# Nanobody design against an NADH:ubiquinone oxidoreductase 30 kDa subunit domain

The target is an NADH:ubiquinone oxidoreductase 30 kDa subunit domain-containing protein from a Spirochaetota bacterium, possibly just one domain of it. The site lies on an N-terminal helix and the neighbouring strands.

Target sequence: MKTESIVTVLQNKLGSHIQASREKITNYGNGINRVTLWISIDRESFHSAIAILKTMGRLHISTPMPYKEYEDRIELIYPFALKEKDTKFSEIMVIISVDIPKDDLKIRTITDIVPGALFMERETMEMIGVEIEDIPDPRRLFTGNYLPDGVYPLRTPKSKESMQ

Starting nanobody: QVQLQESGGGLVQAGGSLRLTCALSERLLVGWFMGWFRQPPGKEREFVASLNSNDGRTHYTDSVKGRFTISRDNAENTLYLQMNSLKTEDTAVYYCAANRGYYFDSPEEFNYWGQGTQVTVSS

In silico complex, binder last:
Amino acid sequence: MKTESIVTVLQNKLGSHIQASREKITNYGNGINRVTLWISIDRESFHSAIAILKTMGRLHISTPMPYKEYEDRIELIYPFALKEKDTKFSEIMVIISVDIPKDDLKIRTITDIVPGALFMERETMEMIGVEIEDIPDPRRLFTGNYLPDGVYPLRTPKSKESMQ
Amino acid sequence: QVQLQESGGGLVQAGGSLRLTCALSERLLVGWFMGWFRQPPGKEREFVASLNSNDGRTHYTDSVKGRFTISRDNAENTLYLQMNSLKTEDTAVYYCAANRGYYFDSPEEFNYWGQGTQVTVSS
Repeated sequence: MKTESIVTVLQNKLGSHIQASREKITNYGNGINRVTLWISIDRESFHSAIAILKTMGRLHISTPMPYKEYEDRIELIYPFALKEKDTKFSEIMVIISVDIPKDDLKIRTITDIVPGALFMERETMEMIGVEIEDIPDPRRLFTGNYLPDGVYPLRTPKSKESMQ
Repeated sequence: QVQLQESGGGLVQAGGSLRLTCALSERLLVGWFMGWFRQPPGKEREFVASLNSNDGRTHYTDSVKGRFTISRDNAENTLYLQMNSLKTEDTAVYYCAANRGYYFDSPEEFNYWGQGTQVTVSS
């Protein structure tokens, strides 16, 4: 499956909600190439985009889940491996980026589409403080009761960010 | 990280032509402007030309319209600037750049830059 076909299908169904995309081909020198496709999608269409990707083949999520913090938002990064049905060879890394505004830190779970995302989404809630709506098991994984509520070990304090 | 690398600069007589090439480490598919900027001696970096990844629409600063052509080759993942009818005032360091969003000519809005290539036009 070509990355242009993935982007075209998503654009046809979601239009301008697909904000940006880029691709990279990494050649490991042993006849194996890895194709990585980055797609930026707004929060409103995020769940729909993952559902559309699921129709294209086997969709697995990789760990860890990266994030990037900006002055006014947090960018969550969902790294998927997409394997085309009926082929032995065609695996594409599809990295979905979604921005979540800091004044409304929430996003819908995708565990109803990709159950393997549960652990990663629980980690995201616990460490970063994004509310993941409708997640089936929101219990803390790593911090337990060792940290006060609202203390998120992986986030940059807001006052330091604004000084940059 | 999108990496960009320019080549094709050099010394040329006025009225001559050069073709600048920008190799990109990634294909920019949707939502990008790719462009050329230049910094003349003693001046700030200024817009030359840009190309919209979505539809291929191009923009040019007035002083280069009709003389310069921006184009891309998706198969080679390369951006070009064809510079014809060069003038001494075209002397500058030329930069390839890329930006997410809808600003096509503001250097402060471009987040990815090449190292620059010198173009010198002699009389």

Nanobody numbering is sequential along the chain. All structures, and all verdicts on whether binding rises, falls or holds, are computed rather than measured.

The starting binder mainly uses CDR1, whose backbone hydrogen-bonds to target Ser21 and Glu23. Each candidate is built from and compared with the best so far, called the working design.

## Arg26, Phe27, Thr29 and Val100

For arginine in place of binder Glu26, phenylalanine in place of Arg27, threonine in place of Leu29 and valine in place of Arg100, predicted binding is far lower. No reliable pose emerges. Binder Glu26 originally forms a salt bridge with target Arg22, and binder Arg27 with target Glu4 and Glu23. Losing these is a plausible cause, though no mutation is isolated.

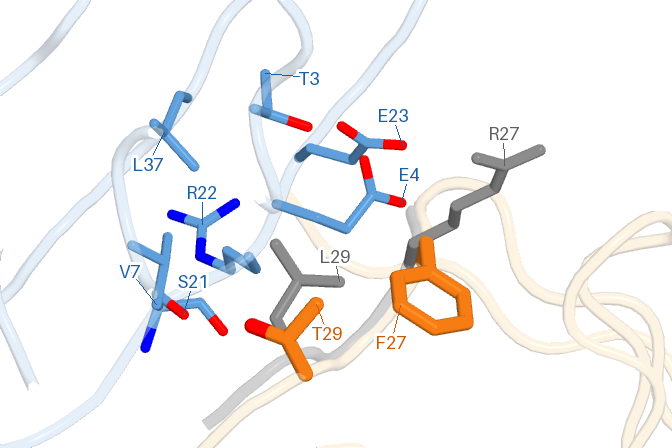
Binder Thr29 and Phe27, overlaid on the earlier pose near target Glu4, Ser21 and Glu23, with old side chains gray, new ones orange and target residues blue. The close-ups each come from a single predicted structure, whose polar contacts are dashed; a bond that most other predictions lack is treated as absent in the text.

## Met29

With methionine in place of binder Leu29, the candidate is predicted to associate more readily and becomes the working design. Both residues pack against target Ser21 and Arg22 and share a backbone hydrogen bond with Ser21. Methionine gives up target Glu23 but reaches Glu4 and Val7 on the helix, probably because it is longer and more flexible.

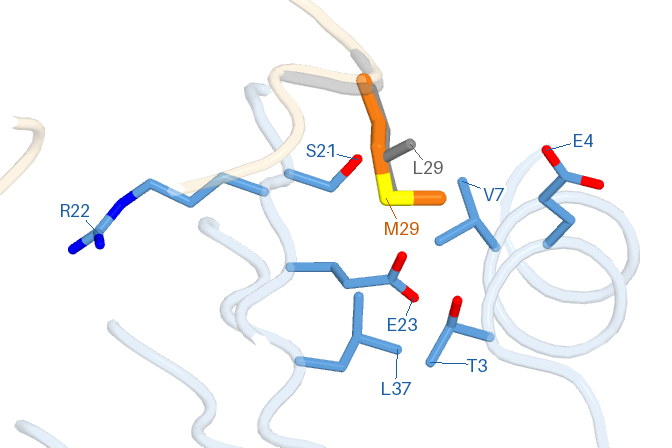
Binder Met29 beside target Glu4, Val7, Ser21 and Arg22.

## Leu29, Tyr33, Ile34 and Ile100

This candidate has leucine in place of binder Met29, tyrosine in place of Phe33, isoleucine in place of Met34 and isoleucine in place of Arg100. The predicted effect on binding is strongly unfavorable, and the pose becomes uncertain. Methionine's helix contacts and arginine's hydrogen bond to target Ser40 are at stake. Binder positions 33 and 34 have no steady target contact but could support the loop.

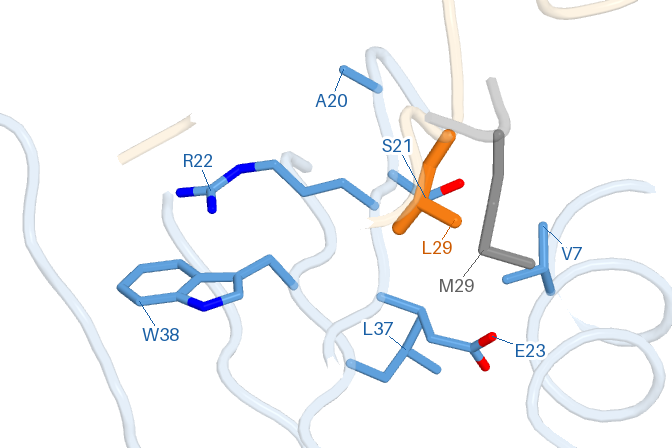
Binder Leu29, overlaid on the earlier pose near target Val7, Ser21 and Arg22.

## Gly27

Glycine in place of binder Arg27, compared with the working design, is predicted to reduce affinity sharply. Arginine hydrogen-bonds to target Thr3 and bridges to target Glu4 and Glu23. Glycine has no side chain for either job and may also loosen the loop. No dependable pose remains.

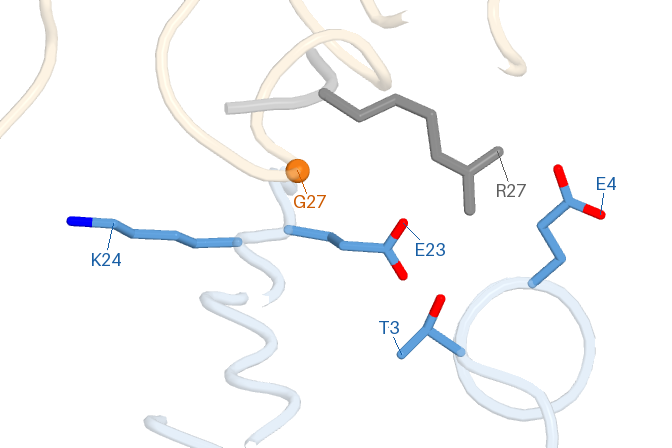
Binder Gly27, overlaid on the earlier pose near target Thr3, Glu4 and Glu23.

## Tyr30

The candidate with tyrosine in place of binder Val30 is expected to bind much worse. Valine rests against target Gln11 and Ala20 while hydrogen-bonding through its backbone to target Ser21. Tyrosine gives no convincing pose, perhaps because its ring crowds this close pairing.

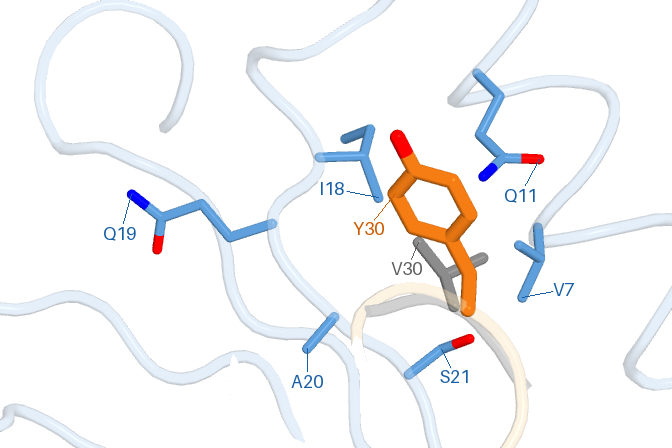
Binder Tyr30 with target Gln11, Ala20 and Ser21.

## Lys27, Glu28, Leu30 and Lys32

With lysine in place of binder Arg27, glutamate in place of Leu28, leucine in place of Val30 and lysine in place of Trp32, the computed call is that binding is far down. The binder has no settled placement. Lysine keeps the charge at 27, but binder Leu28 and Trp32, which both pack against target Arg22, give way to charged residues. No single mutation can be blamed.

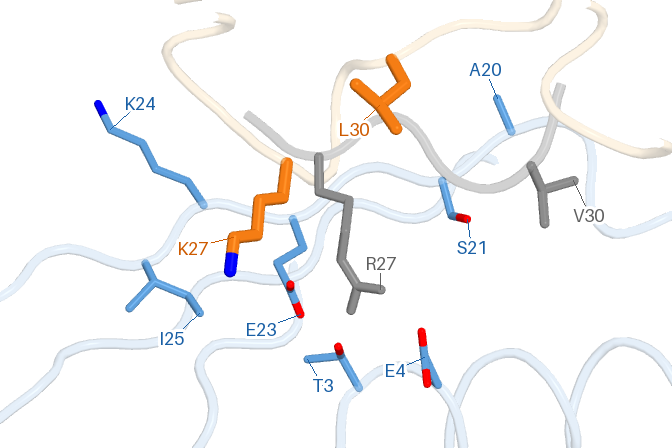
Binder Leu30 and Lys27, overlaid on the earlier pose near target Glu4, Ala20 and Glu23.

## Thr53, Val100, Arg105 and Tyr110

For threonine in place of binder Ser53, valine in place of Arg100, arginine in place of Asp105 and tyrosine in place of Phe110, predicted binding is higher. All four carry forward. Binder Val100, in CDR3, keeps the packing on target Ala20 without arginine's hydrogen bond to target Ser40, so that bond appears dispensable. The other three make no steady target contact before or after, leaving the gain unexplained.

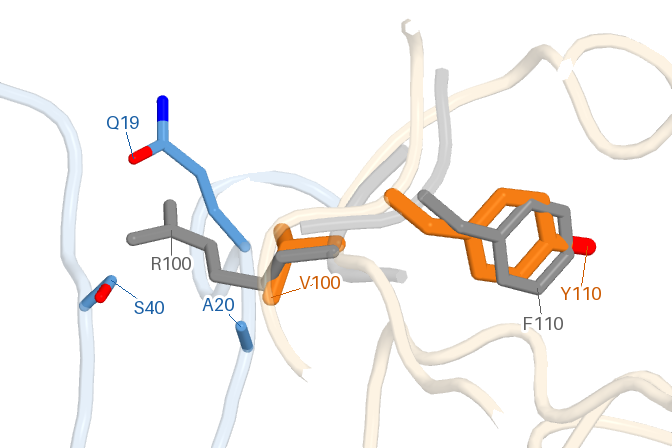
Binder Val100 and Tyr110, with target Gln19, Ala20 and Ser40.

## Ala28

With alanine in place of binder Leu28, the candidate is predicted to associate far less readily, with no trustworthy pose. Leucine only grazes target Ser21 and Arg22 in the working design, so contacts hardly explain the drop. It may help shape CDR1.

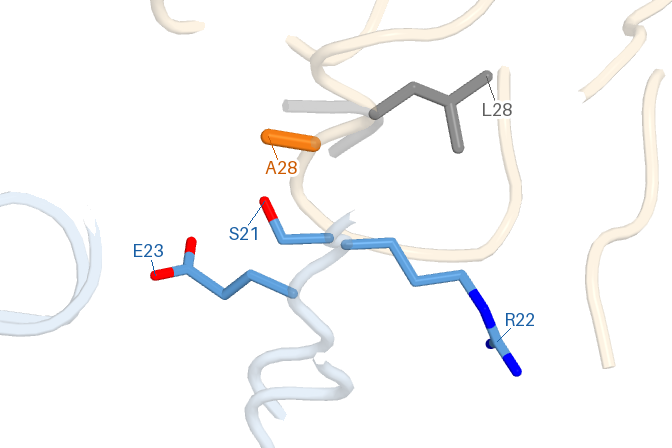
Binder Ala28, overlaid on the earlier pose near target Ser21 and Arg22.

## Val27, Ala30, Gln31 and Arg100

This candidate has valine in place of binder Arg27, alanine in place of Val30, glutamine in place of Gly31 and arginine in place of Val100. The modelled effect on binding is very unfavorable, and the pose is unresolved. Valine cannot form arginine's salt bridges, alanine offers target Ala20 less surface, and glutamine adds bulk near target Gln19. Any of these could contribute.

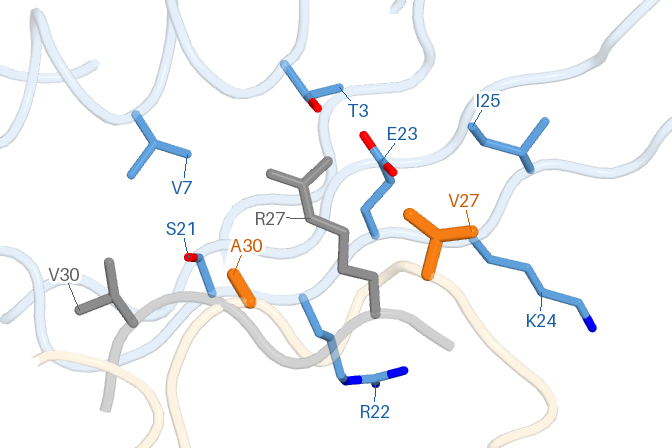
Binder Ala30 and Val27, overlaid on the earlier pose near target Ser21 and Glu23.

## Tyr27

Tyrosine in place of binder Arg27 is predicted to reduce affinity greatly relative to the working design. No reliable pose is found. Tyrosine offers bulk and a hydroxyl but no positive charge for target Glu4 and Glu23. Together with the glycine result, this suggests that the charge matters.

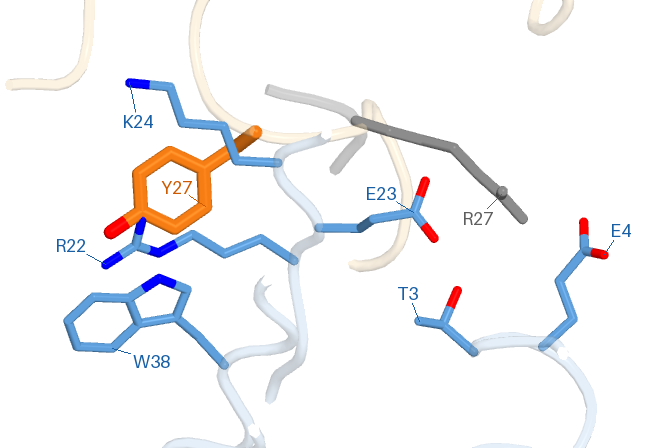
Binder Tyr27, overlaid on the earlier pose near target Glu4 and Glu23.

## Tyr30

With tyrosine in place of binder Val30, now on the updated working design, the candidate probably binds much worse, according to the prediction. Valine's packing on target Ala20 and bonds to target Ser21 again give way to an uncertain pose. The same result in both backgrounds suggests a local lack of room.

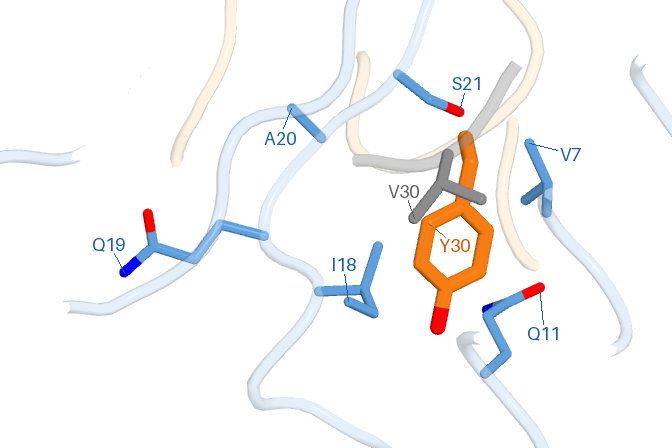
Binder Tyr30, overlaid on the earlier pose near target Gln11, Ala20 and Ser21.

## Val26

For valine in place of binder Glu26, the call is that predicted binding is steeply down. Glutamate lies against target Arg22 and Lys24, forming a salt bridge with the arginine. Valine yields no settled pose, probably because a hydrophobic side chain cannot complement this basic patch.

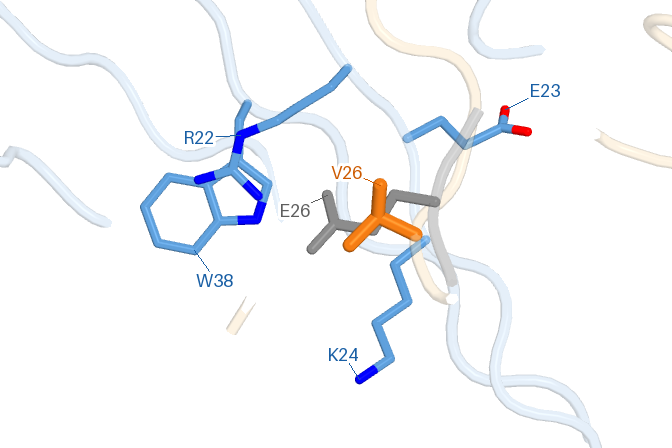
Binder Val26, overlaid on the earlier pose near target Arg22 and Lys24.

## Asn26

For asparagine in place of binder Glu26, computed binding is much lower, again without a dependable pose. Asparagine is polar but shorter and neutral, so it cannot keep the salt bridge to target Arg22. Polarity alone seems insufficient.

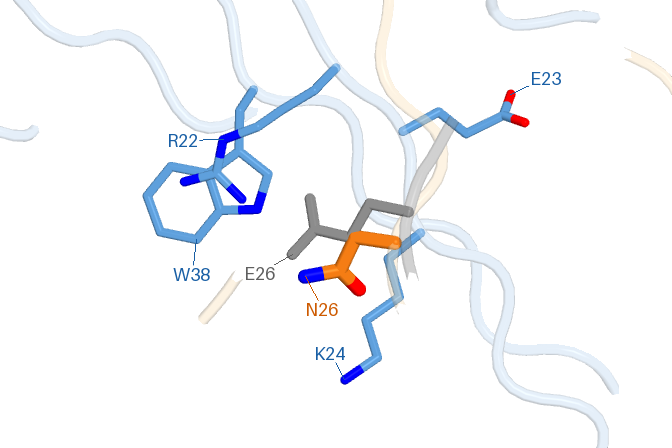
Binder Asn26, overlaid on the earlier pose near target Arg22 and Lys24.

## Tyr27, Ile28, Asp30 and Thr31

With tyrosine in place of binder Arg27, isoleucine in place of Leu28, aspartate in place of Val30 and threonine in place of Gly31, the candidate is predicted to associate far less readily. Its placement is unclear. Tyrosine at 27 gives such a drop alone, so little can be inferred about the others, although aspartate would put a charge beside nonpolar target Ala20.

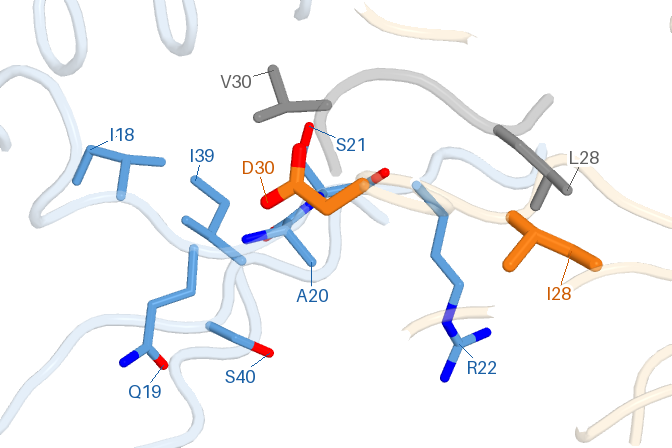
Binder Asp30 and Ile28, overlaid on the earlier pose near target Ala20, Ser21 and Arg22.

## Lys102

Lysine in place of binder Tyr102 has a favorable predicted effect on binding and joins the working design. Neither side chain steadily touches the target, so contacts do not explain the gain. An indirect effect on CDR3 shape or overall charge is possible.

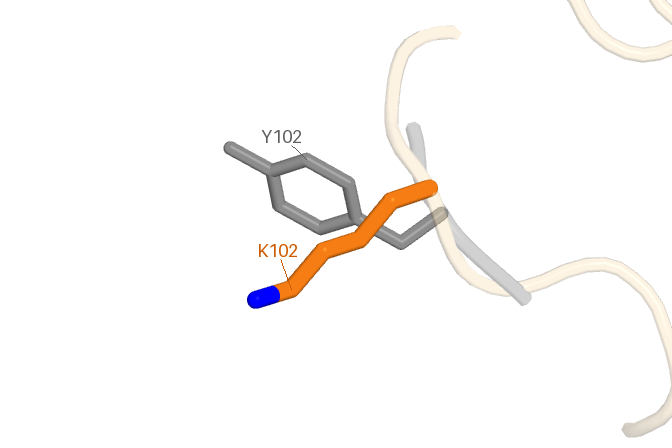
Binder Lys102, with no target residue close enough to be drawn.

## Pro29, Tyr33, Arg52 and Arg102

Proline in place of binder Met29, tyrosine in place of Phe33, arginine in place of Asn52 and arginine in place of Lys102 are together predicted to reduce affinity sharply. No convincing pose results. Of the replaced residues, only methionine steadily contacts the target. Proline lacks its reach and a backbone NH, which could disrupt pairing with target Ser21, though it is not tested alone.

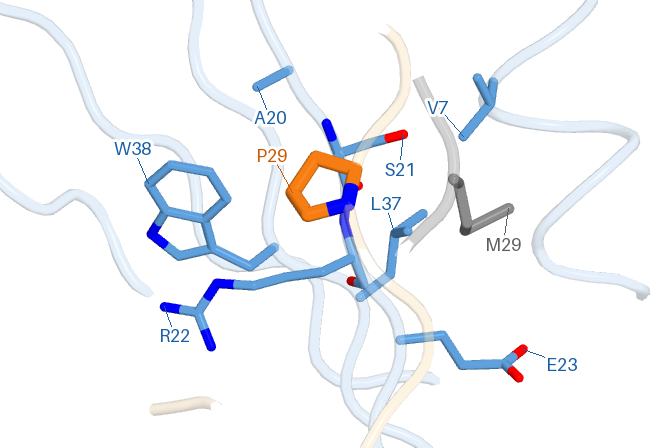
Binder Pro29, overlaid on the earlier pose near target Val7, Ser21 and Arg22.

## Leu29

The candidate with leucine in place of binder Met29 is expected to bind worse. Leucine keeps the backbone bond to target Ser21 and the packing on target Ser21 and Arg22, but loses Thr3, Glu4 and Val7 on the target helix. This supports reach as methionine's advantage, and methionine stays.

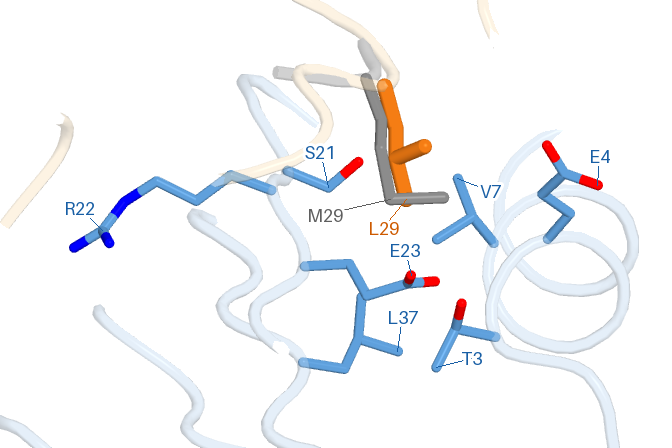
Binder Leu29 beside target Thr3, Glu4, Val7, Ser21 and Arg22.

## The resulting design

The best design overall carries Met29, Thr53, Val100, Lys102, Arg105 and Tyr110. It is predicted to bind far better than the starting nanobody, with moderate confidence in the modelled interface.

Final sequence: QVQLQESGGGLVQAGGSLRLTCALSERLMVGWFMGWFRQPPGKEREFVASLNTNDGRTHYTDSVKGRFTISRDNAENTLYLQMNSLKTEDTAVYYCAANVGKYFRSPEEYNYWGQGTQVTVSS

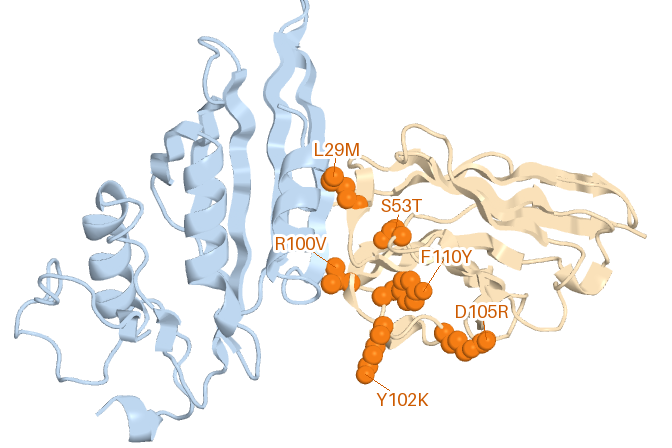
The final complex, with the target pale blue, the binder pale orange and side chains that differ from the start as orange spheres.

## What this target wants from a binder

The predictions favor a CDR1 that pairs its backbone with target Ser21 and Glu23 and matches the nearby charges. That means glutamate at binder position 26 for target Arg22, and arginine at 27 for target Glu4 and Glu23. Position 29 does best with a long, flexible hydrophobic side chain, methionine, reaching the target helix, and position 30 with compact valine.

Binder Leu28 is worth keeping despite its light contact. Binder Trp32 packs on target Arg22 and hydrogen-bonds to the backbone of target Ser21, though it is never varied alone. In CDR3, valine at 100 suffices against target Ala20, and lysine is preferred to tyrosine at 102 without any steady contact.

The predictions argue against removing the charge at binder position 26 or 27, trimming 28 to alanine, or putting a bulky ring at 30. Every candidate with several CDR1 mutations at once is also predicted to bind far worse, so that loop is best explored one residue at a time.